The target was a DUF4286 domain-containing protein from Bacteroidales.

Target sequence: MIVYNTTFHAHNDAVERFLEWLRAEYIPKATVDGRLSEPRLTLVLNAEESDGRNYSLQFRASDVDTLRAWYEEVGDDLVEEMAKRFGHQVAGFSTLLEEVDL

Starting minibinder sequence: DVERIMRIIREVVEEVRDSPDDRRERHIDDDGFSLFIDARKEDGTLRVKIRLRVGNIIFIVYGEVDENDPDEFEEFYRVLWNALKAALALI

Structure prediction before any mutation:
Amino acid sequence: MIVYNTTFHAHNDAVERFLEWLRAEYIPKATVDGRLSEPRLTLVLNAEESDGRNYSLQFRASDVDTLRAWYEEVGDDLVEEMAKRFGHQVAGFSTLLEEVDL
Amino acid sequence: DVERIMRIIREVVEEVRDSPDDRRERHIDDDGFSLFIDARKEDGTLRVKIRLRVGNIIFIVYGEVDENDPDEFEEFYRVLWNALKAALALI
């Protein structure tokens, strides 16, 4: 199983709108076809960054090929929508992680 | 190497903003990372698309900035710098 992690930095002026959009639009659209599942949204605790906040959004996917297909078909459009809605106030980056059995 | 990546991004964005050109792409494929930047003017707005790969980490940024508002550019760079700094702290 692959964990698709995206960390977003959101300027304080945009945080509330961004979180509302993530809950209402991004997460439902990202998971509707079942290729991504188990969304988890967390605040990155960092007291030194006062002009914005960092949020981690994670999904599970079965493998890298499934995630790649999802990104090409769905993910790229969601990132473009984010940019149009929030302009210069939100940026994100993604990390691919593989689950290791405990 | 956040500073080098940010310097390249700023150079491309400001070249488009400050010139009659309406679009510029930059591709850098170096040992350990690849960087793609596409900046273009559209109706008074500068649209920026960035794809950066460092190992198995992929950064994708898409931003829009009023080309005539210097405060929006500095906010964009600060947001981007904070995002990149946070990303690279995970590796």

All structures and outcomes described here were computed, and none was measured.

## Step 1: Phe76Gln

Phe76, in the binder's second helix, packed against His88 in a target loop. With glutamine in its place, predicted affinity was much lower, and the starting design remained the parent. No reliable binding arrangement emerged, suggesting that a flexible polar side chain could not replace the aromatic ring.

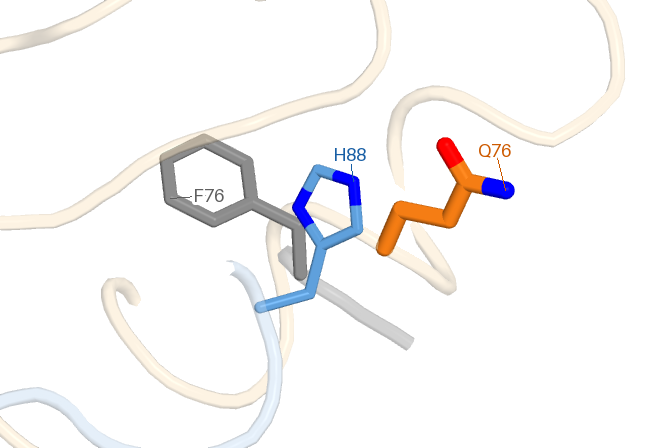
Phe76Gln near target His88, with the old side chain in gray, the new one in orange and target residues in blue. Only one of the repeated predictions is pictured each time, with dashes for its possible hydrogen bonds; the text goes by what most predictions agree on, which may be fewer bonds.

## Step 2: Ile58Glu + Phe59Trp

On the binder's fourth strand, Ile58 grazed target Ser94 and Phe59 rested on target Phe93. Predicted binding was essentially unchanged, and the pair was not kept. Glu58 made only glancing contact, while Trp59 retained Phe93 and formed a backbone hydrogen bond with Ser94. Binder Leu90 also reached target Thr7, but these additions apparently brought no net benefit.

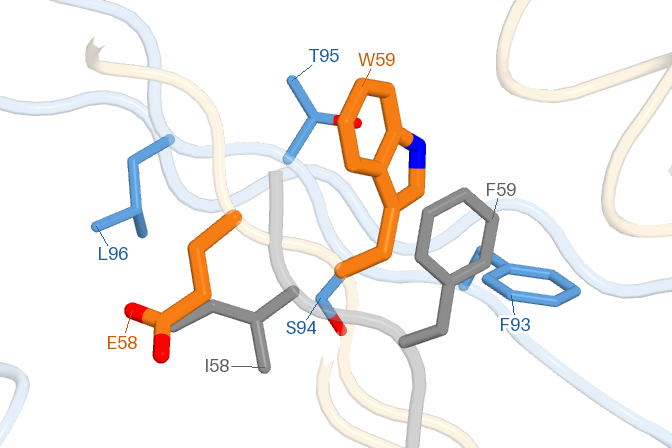
Ile58Glu + Phe59Trp beside target Phe93, Ser94, Thr95 and Leu96.

## Step 3: Glu75Asn + Ala83Phe

In the second helix, Glu75 packed against and hydrogen-bonded to target His11 and His88, close to the like-charged Asp13. Binder Ala83 lay on target Ala91 and Phe93. The changes lowered predicted affinity and were discarded. The complex could not be modelled with confidence; either lost histidine bonds or crowding by the new ring could have been responsible.

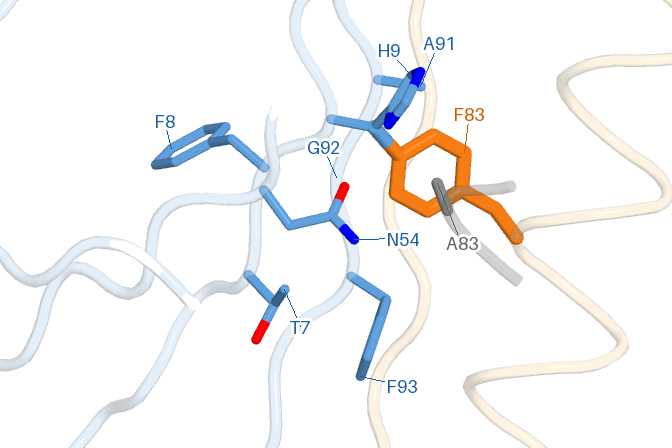
Ala83Phe near target His9, Ala91, Gly92 and Phe93.

## Step 4: Ala83Val + Ala86Met

Both binder alanines faced the target's sheet, Ala83 at Ala91 and Phe93, and Ala86 at Asn54. Predicted affinity stayed about level, so the parent was retained. Val83 additionally reached target His9 and Gly92, and Met86 added Thr7 and Phe93. The surface seemed to accommodate this extra bulk without rewarding it.

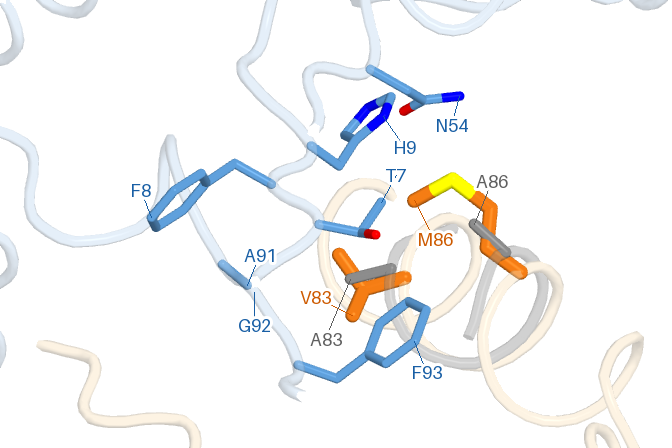
Ala83Val + Ala86Met over target Thr7, His9, Asn54 and Phe93.

## Step 5: Phe59Met

Binder Phe59 packed against target Phe93. Methionine made no appreciable difference to predicted binding and was not adopted. It kept the same partner, as tryptophan had, implying that the position needed a sizeable hydrophobic group but no particular ring.

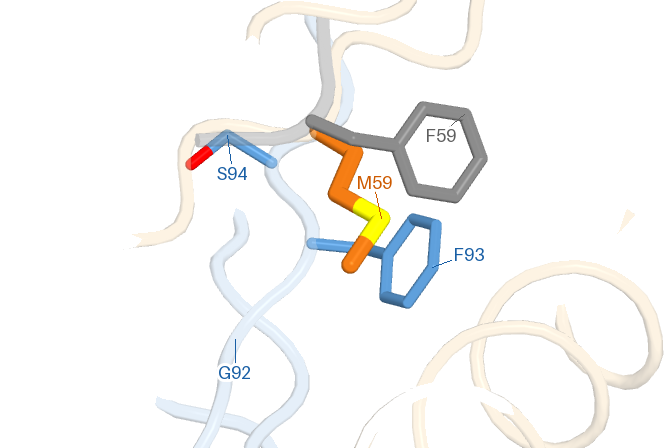
Phe59Met beside target Gly92, Phe93 and Ser94.

## Step 6: Tyr62Arg + Glu64Leu

From the fourth strand, Tyr62 leaned on Val79, Glu80 and Ala83 of a target helix. Binder Glu64 packed against target Lys84 and shared a backbone hydrogen bond with His88. Predicted binding was improved, and this variant became the parent.

Arg62 formed salt bridges with target Asp76 and Glu80 while still touching Val79. Leu64 kept the backbone bond and covered target Ala83 and Lys84, and binder Arg47 no longer sat near the like-charged Lys84. Matching the helix's acidic and nonpolar patches probably helped, although the two changes were not separated.

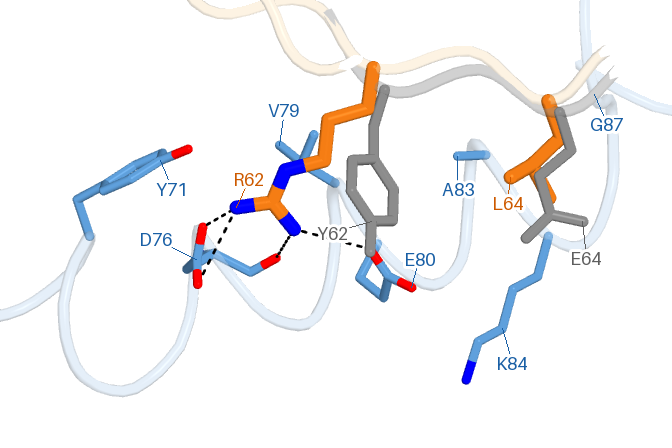
Tyr62Arg + Glu64Leu against target Asp76, Val79, Glu80, Ala83 and Lys84.

## Step 7: Ile58Tyr + Phe76Thr

Binder Ile58 had only marginal contact with target Ser94, whereas Phe76 packed on His88. Predicted affinity fell sharply, and both changes were dropped. No dependable complex was obtained. Given step 1, removal of Phe76 was the likelier cause, though Tyr58 may have contributed.

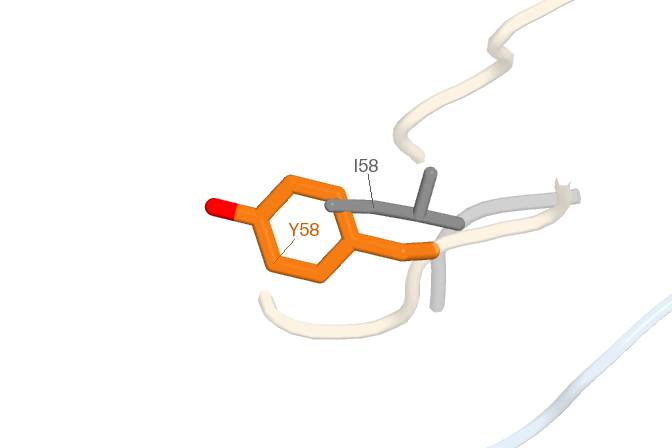
Ile58Tyr, with no target residue close enough to be drawn.

## Step 8: Arg47Phe + Ala83Leu

Arg47, on the binder's third strand, formed a salt bridge with target Glu80, and binder Ala83 faced Ala91 and Phe93. This pair reduced predicted binding and was set aside. Phe47 found no stable partner, while Leu83 extended to target His9 and Gly92. The missing charge pair or the added bulk could have accounted for the loss.

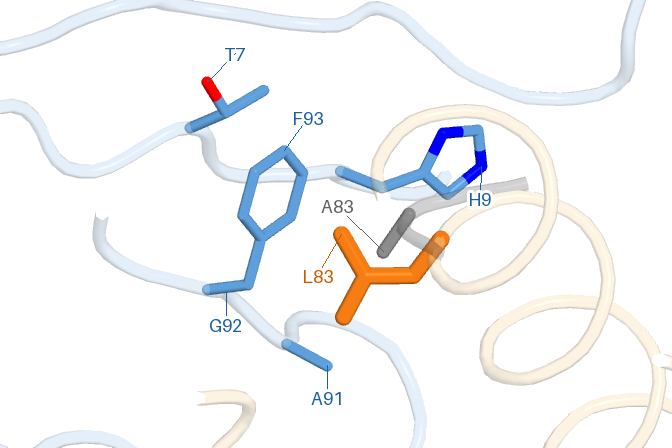
Ala83Leu over target Thr7, His9, Ala91, Gly92 and Phe93.

## Step 9: Ile60Lys + Glu72Asp

Ile60, on the fourth strand, packed against target Tyr71, and Glu72, in the second helix, against His88. The variant had far lower predicted affinity and was not retained. Its placement on the target was uncertain. A charge at a hydrophobic contact may have been costly, as may the shorter reach of aspartate.

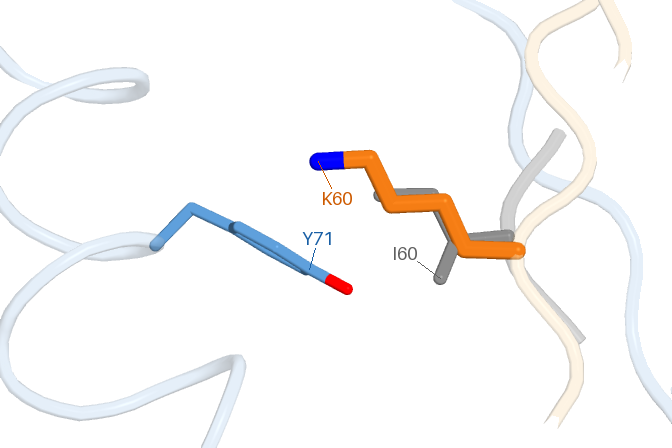
Ile60Lys near target Tyr71.

## Step 10: Leu64Thr + Ala83Val

Binder Leu64 covered target Ala83 and Lys84, and the binder's own Ala83 sat on Ala91 and Phe93. Predicted affinity was lower, and the parent stood. Thr64 preserved the backbone bond to His88 but lost the helix packing, while Val83 made the same contacts as in step 4. Since valine had been tolerated there, the smaller, more polar Thr64 was the more probable cause.

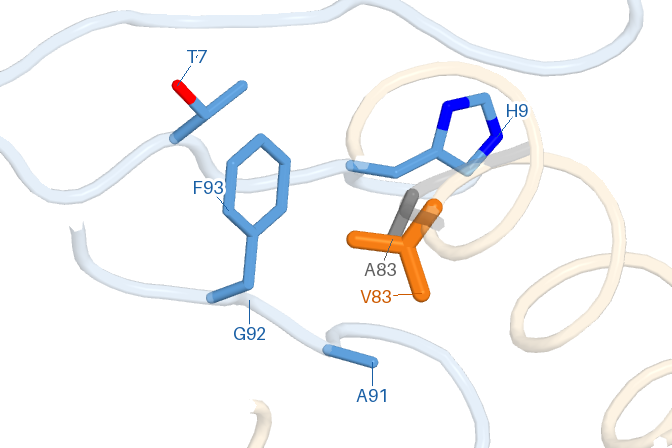
Ala83Val over target Thr7, His9, Ala91, Gly92 and Phe93.

## Step 11: Arg47Ser + Ala87Val

Binder Arg47 paired with target Glu80, and Ala87, in the second helix, touched Phe93. Predicted binding was reduced, so neither change was carried forward. Val87 still met Phe93, but Ser47 had no lasting target contact. The parallel with step 8 pointed to the salt bridge, although Arg47 was never changed alone.

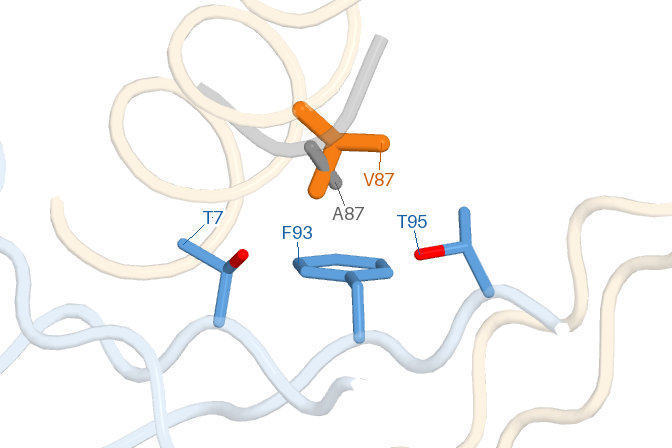
Ala87Val beside target Thr7, Phe93 and Thr95.

## Step 12: Phe76Ile

Binder Phe76 lay against target His88. Isoleucine gave a large drop in predicted affinity and was rejected. As with glutamine and threonine, the model yielded no trustworthy complex. Hydrophobicity alone thus seemed insufficient; the flat ring may have been needed to seat the histidine or support the binder's fold.

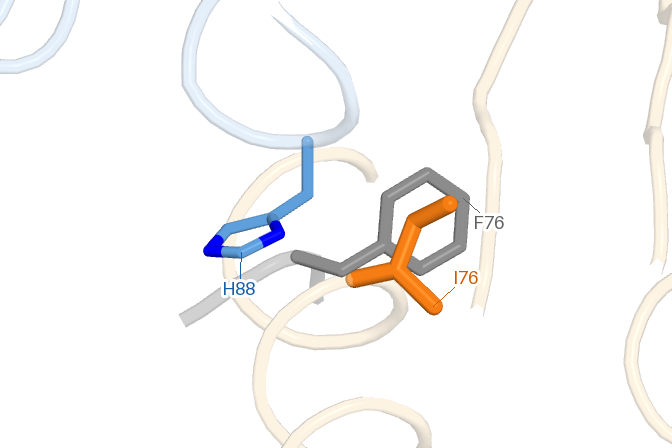
Phe76Ile near target His88.

## Step 13: Gly63Ala

Gly63, in the binder's fourth strand, only brushed target Gly87. Predicted affinity was higher with alanine, which entered the parent. Ala63 packed against target His88. Its methyl group probably filled a small gap, and replacing glycine may also have steadied the strand.

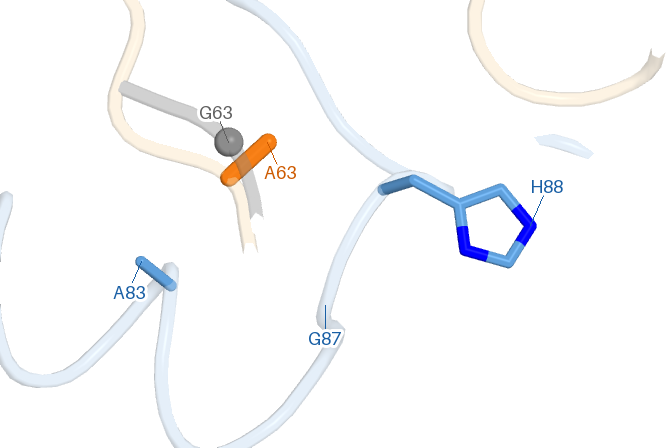
Gly63Ala beside target Ala83, Gly87 and His88.

## Step 14: Ile60Leu + Ala83Asn

Binder Ile60 contacted target Tyr71, while binder Ala83 now lay only loosely against His9, Ala91 and Phe93. Predicted binding was greatly reduced, and the parent was kept. No well-defined complex resulted. Asparagine may have suited the largely nonpolar patch poorly, or leucine may have supported the strand less well than β-branched isoleucine.

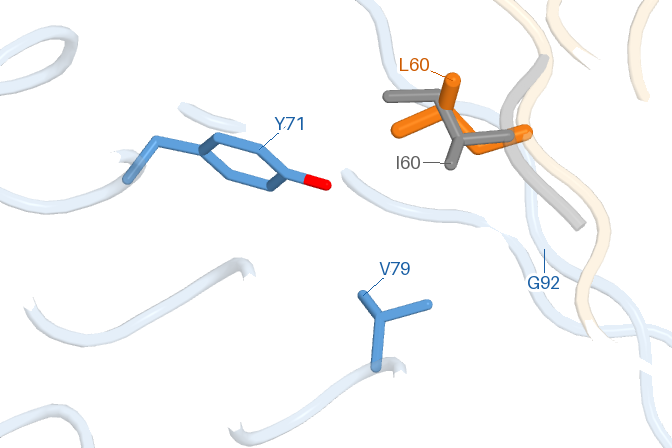
Ile60Leu, laid onto the parent's pose, near target Tyr71, Val79 and Gly92.

## Step 15: Ile58Asp

In the current parent, Ile58 shared a backbone hydrogen bond with target Ser94. Aspartate raised predicted affinity substantially and was carried forward. Asp58 kept that bond, binder Ile60 gained a backbone bond to target Gly92, and Phe59 lost its packing on Gly92.

The strand may have settled into closer pairing with the target's sheet. The contacts did not explain why aspartate would cause this, and glutamate, combined with Trp59 in step 2, had shown no such benefit.

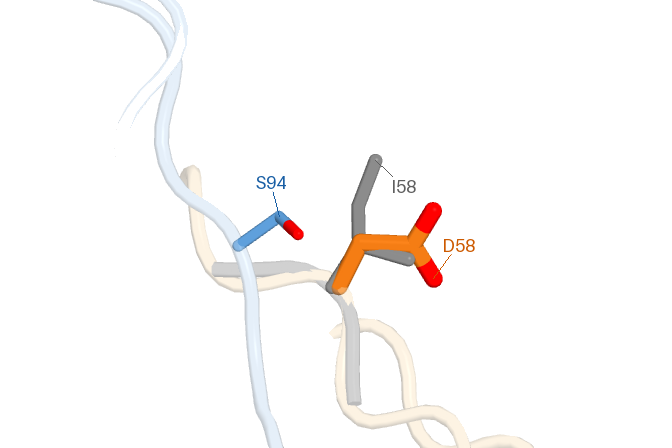
Ile58Asp beside target Ser94.

## Step 16: Ala86Leu

Binder Ala86 now packed against target Phe93. With leucine, predicted binding was about the same, and the change was not kept. Leu86 also reached target Asn54 but, like methionine earlier, seemed to add contact where it mattered little.

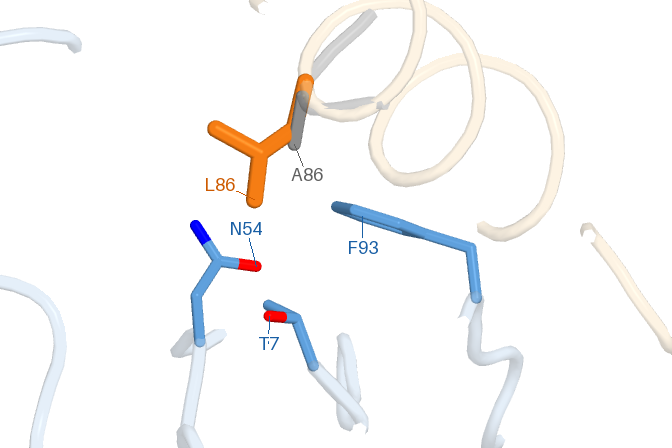
Ala86Leu near target Thr7, Asn54 and Phe93.

## Step 17: Asn56Pro + Arg78Ser

Asn56, in a binder loop, skimmed target Ser94, Thr95 and Leu96. Arg78, in the second helix, formed a salt bridge with target Asp51. Together the changes improved predicted binding and were adopted.

Pro56 remained peripheral. Ser78 hydrogen-bonded to Asp51, as did the backbone of binder Val79. The shorter side chain may have let this target loop approach the helix, or proline may have stiffened the binder's loop; neither change was tested alone.

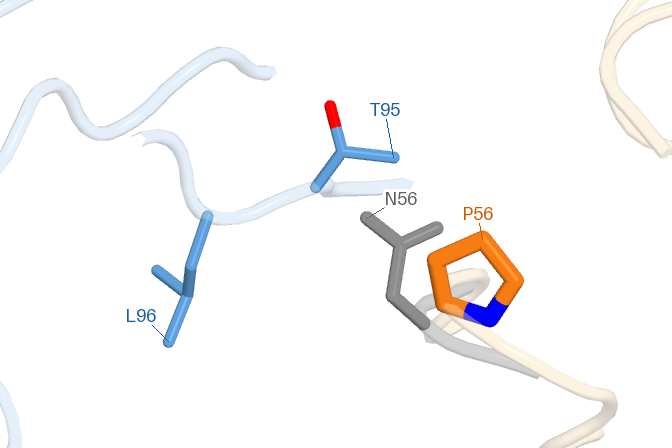
Asn56Pro near target Thr95 and Leu96.

## The resulting design

The best design carried Asn56Pro + Ile58Asp + Tyr62Arg + Gly63Ala + Glu64Leu + Arg78Ser. Its interface was modelled confidently, and its predicted affinity was much higher than that of the starting design.

Final sequence: DVERIMRIIREVVEEVRDSPDDRRERHIDDDGFSLFIDARKEDGTLRVKIRLRVGPIDFIVRALVDENDPDEFEEFYSVLWNALKAALALI

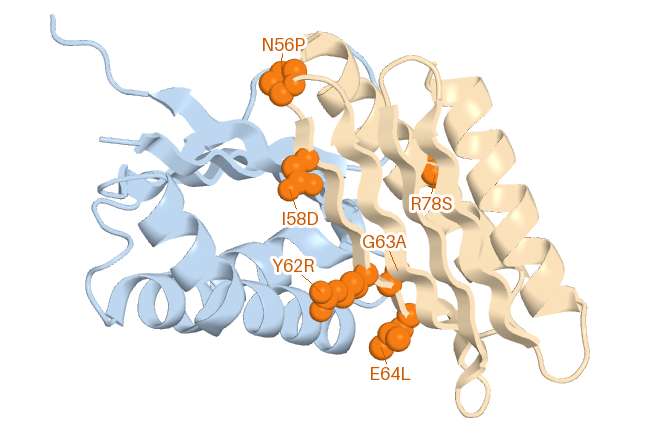
The final complex, with the target in pale blue, the binder in pale orange and side chains differing from the start as orange spheres.

## What the predictions favored

The predictions favored a binder strand joined to the target through backbone hydrogen bonds, from positions 58, 60 and 64 to Ser94, Gly92 and His88, respectively. Aspartate did best at 58. Target His88 was a focal point, surrounded by binder Ala63, Glu72, Glu75 and Phe76, with Glu75 also bonding to His11 and Gln89. Phenylalanine at 76 and alanine at 63 had the clearest support.

Facing the target helix, the preferred designs had arginines at 47 and 62 for Asp76 and Glu80, and leucine at 64. Target Phe93 drew nonpolar side chains at binder positions 57, 59, 86, 87 and 90, while binder Val79 covered His9 and its neighbors. Serine at 78, introduced with Pro56, provided a short polar partner for target Asp51.

The predictions argued against replacing Phe76 and, from paired changes only, against removing Arg47, altering Ile60, placing threonine at 64, or putting a large or polar residue at 83. Extra hydrophobic bulk at 59 or 86 offered no predicted advantage.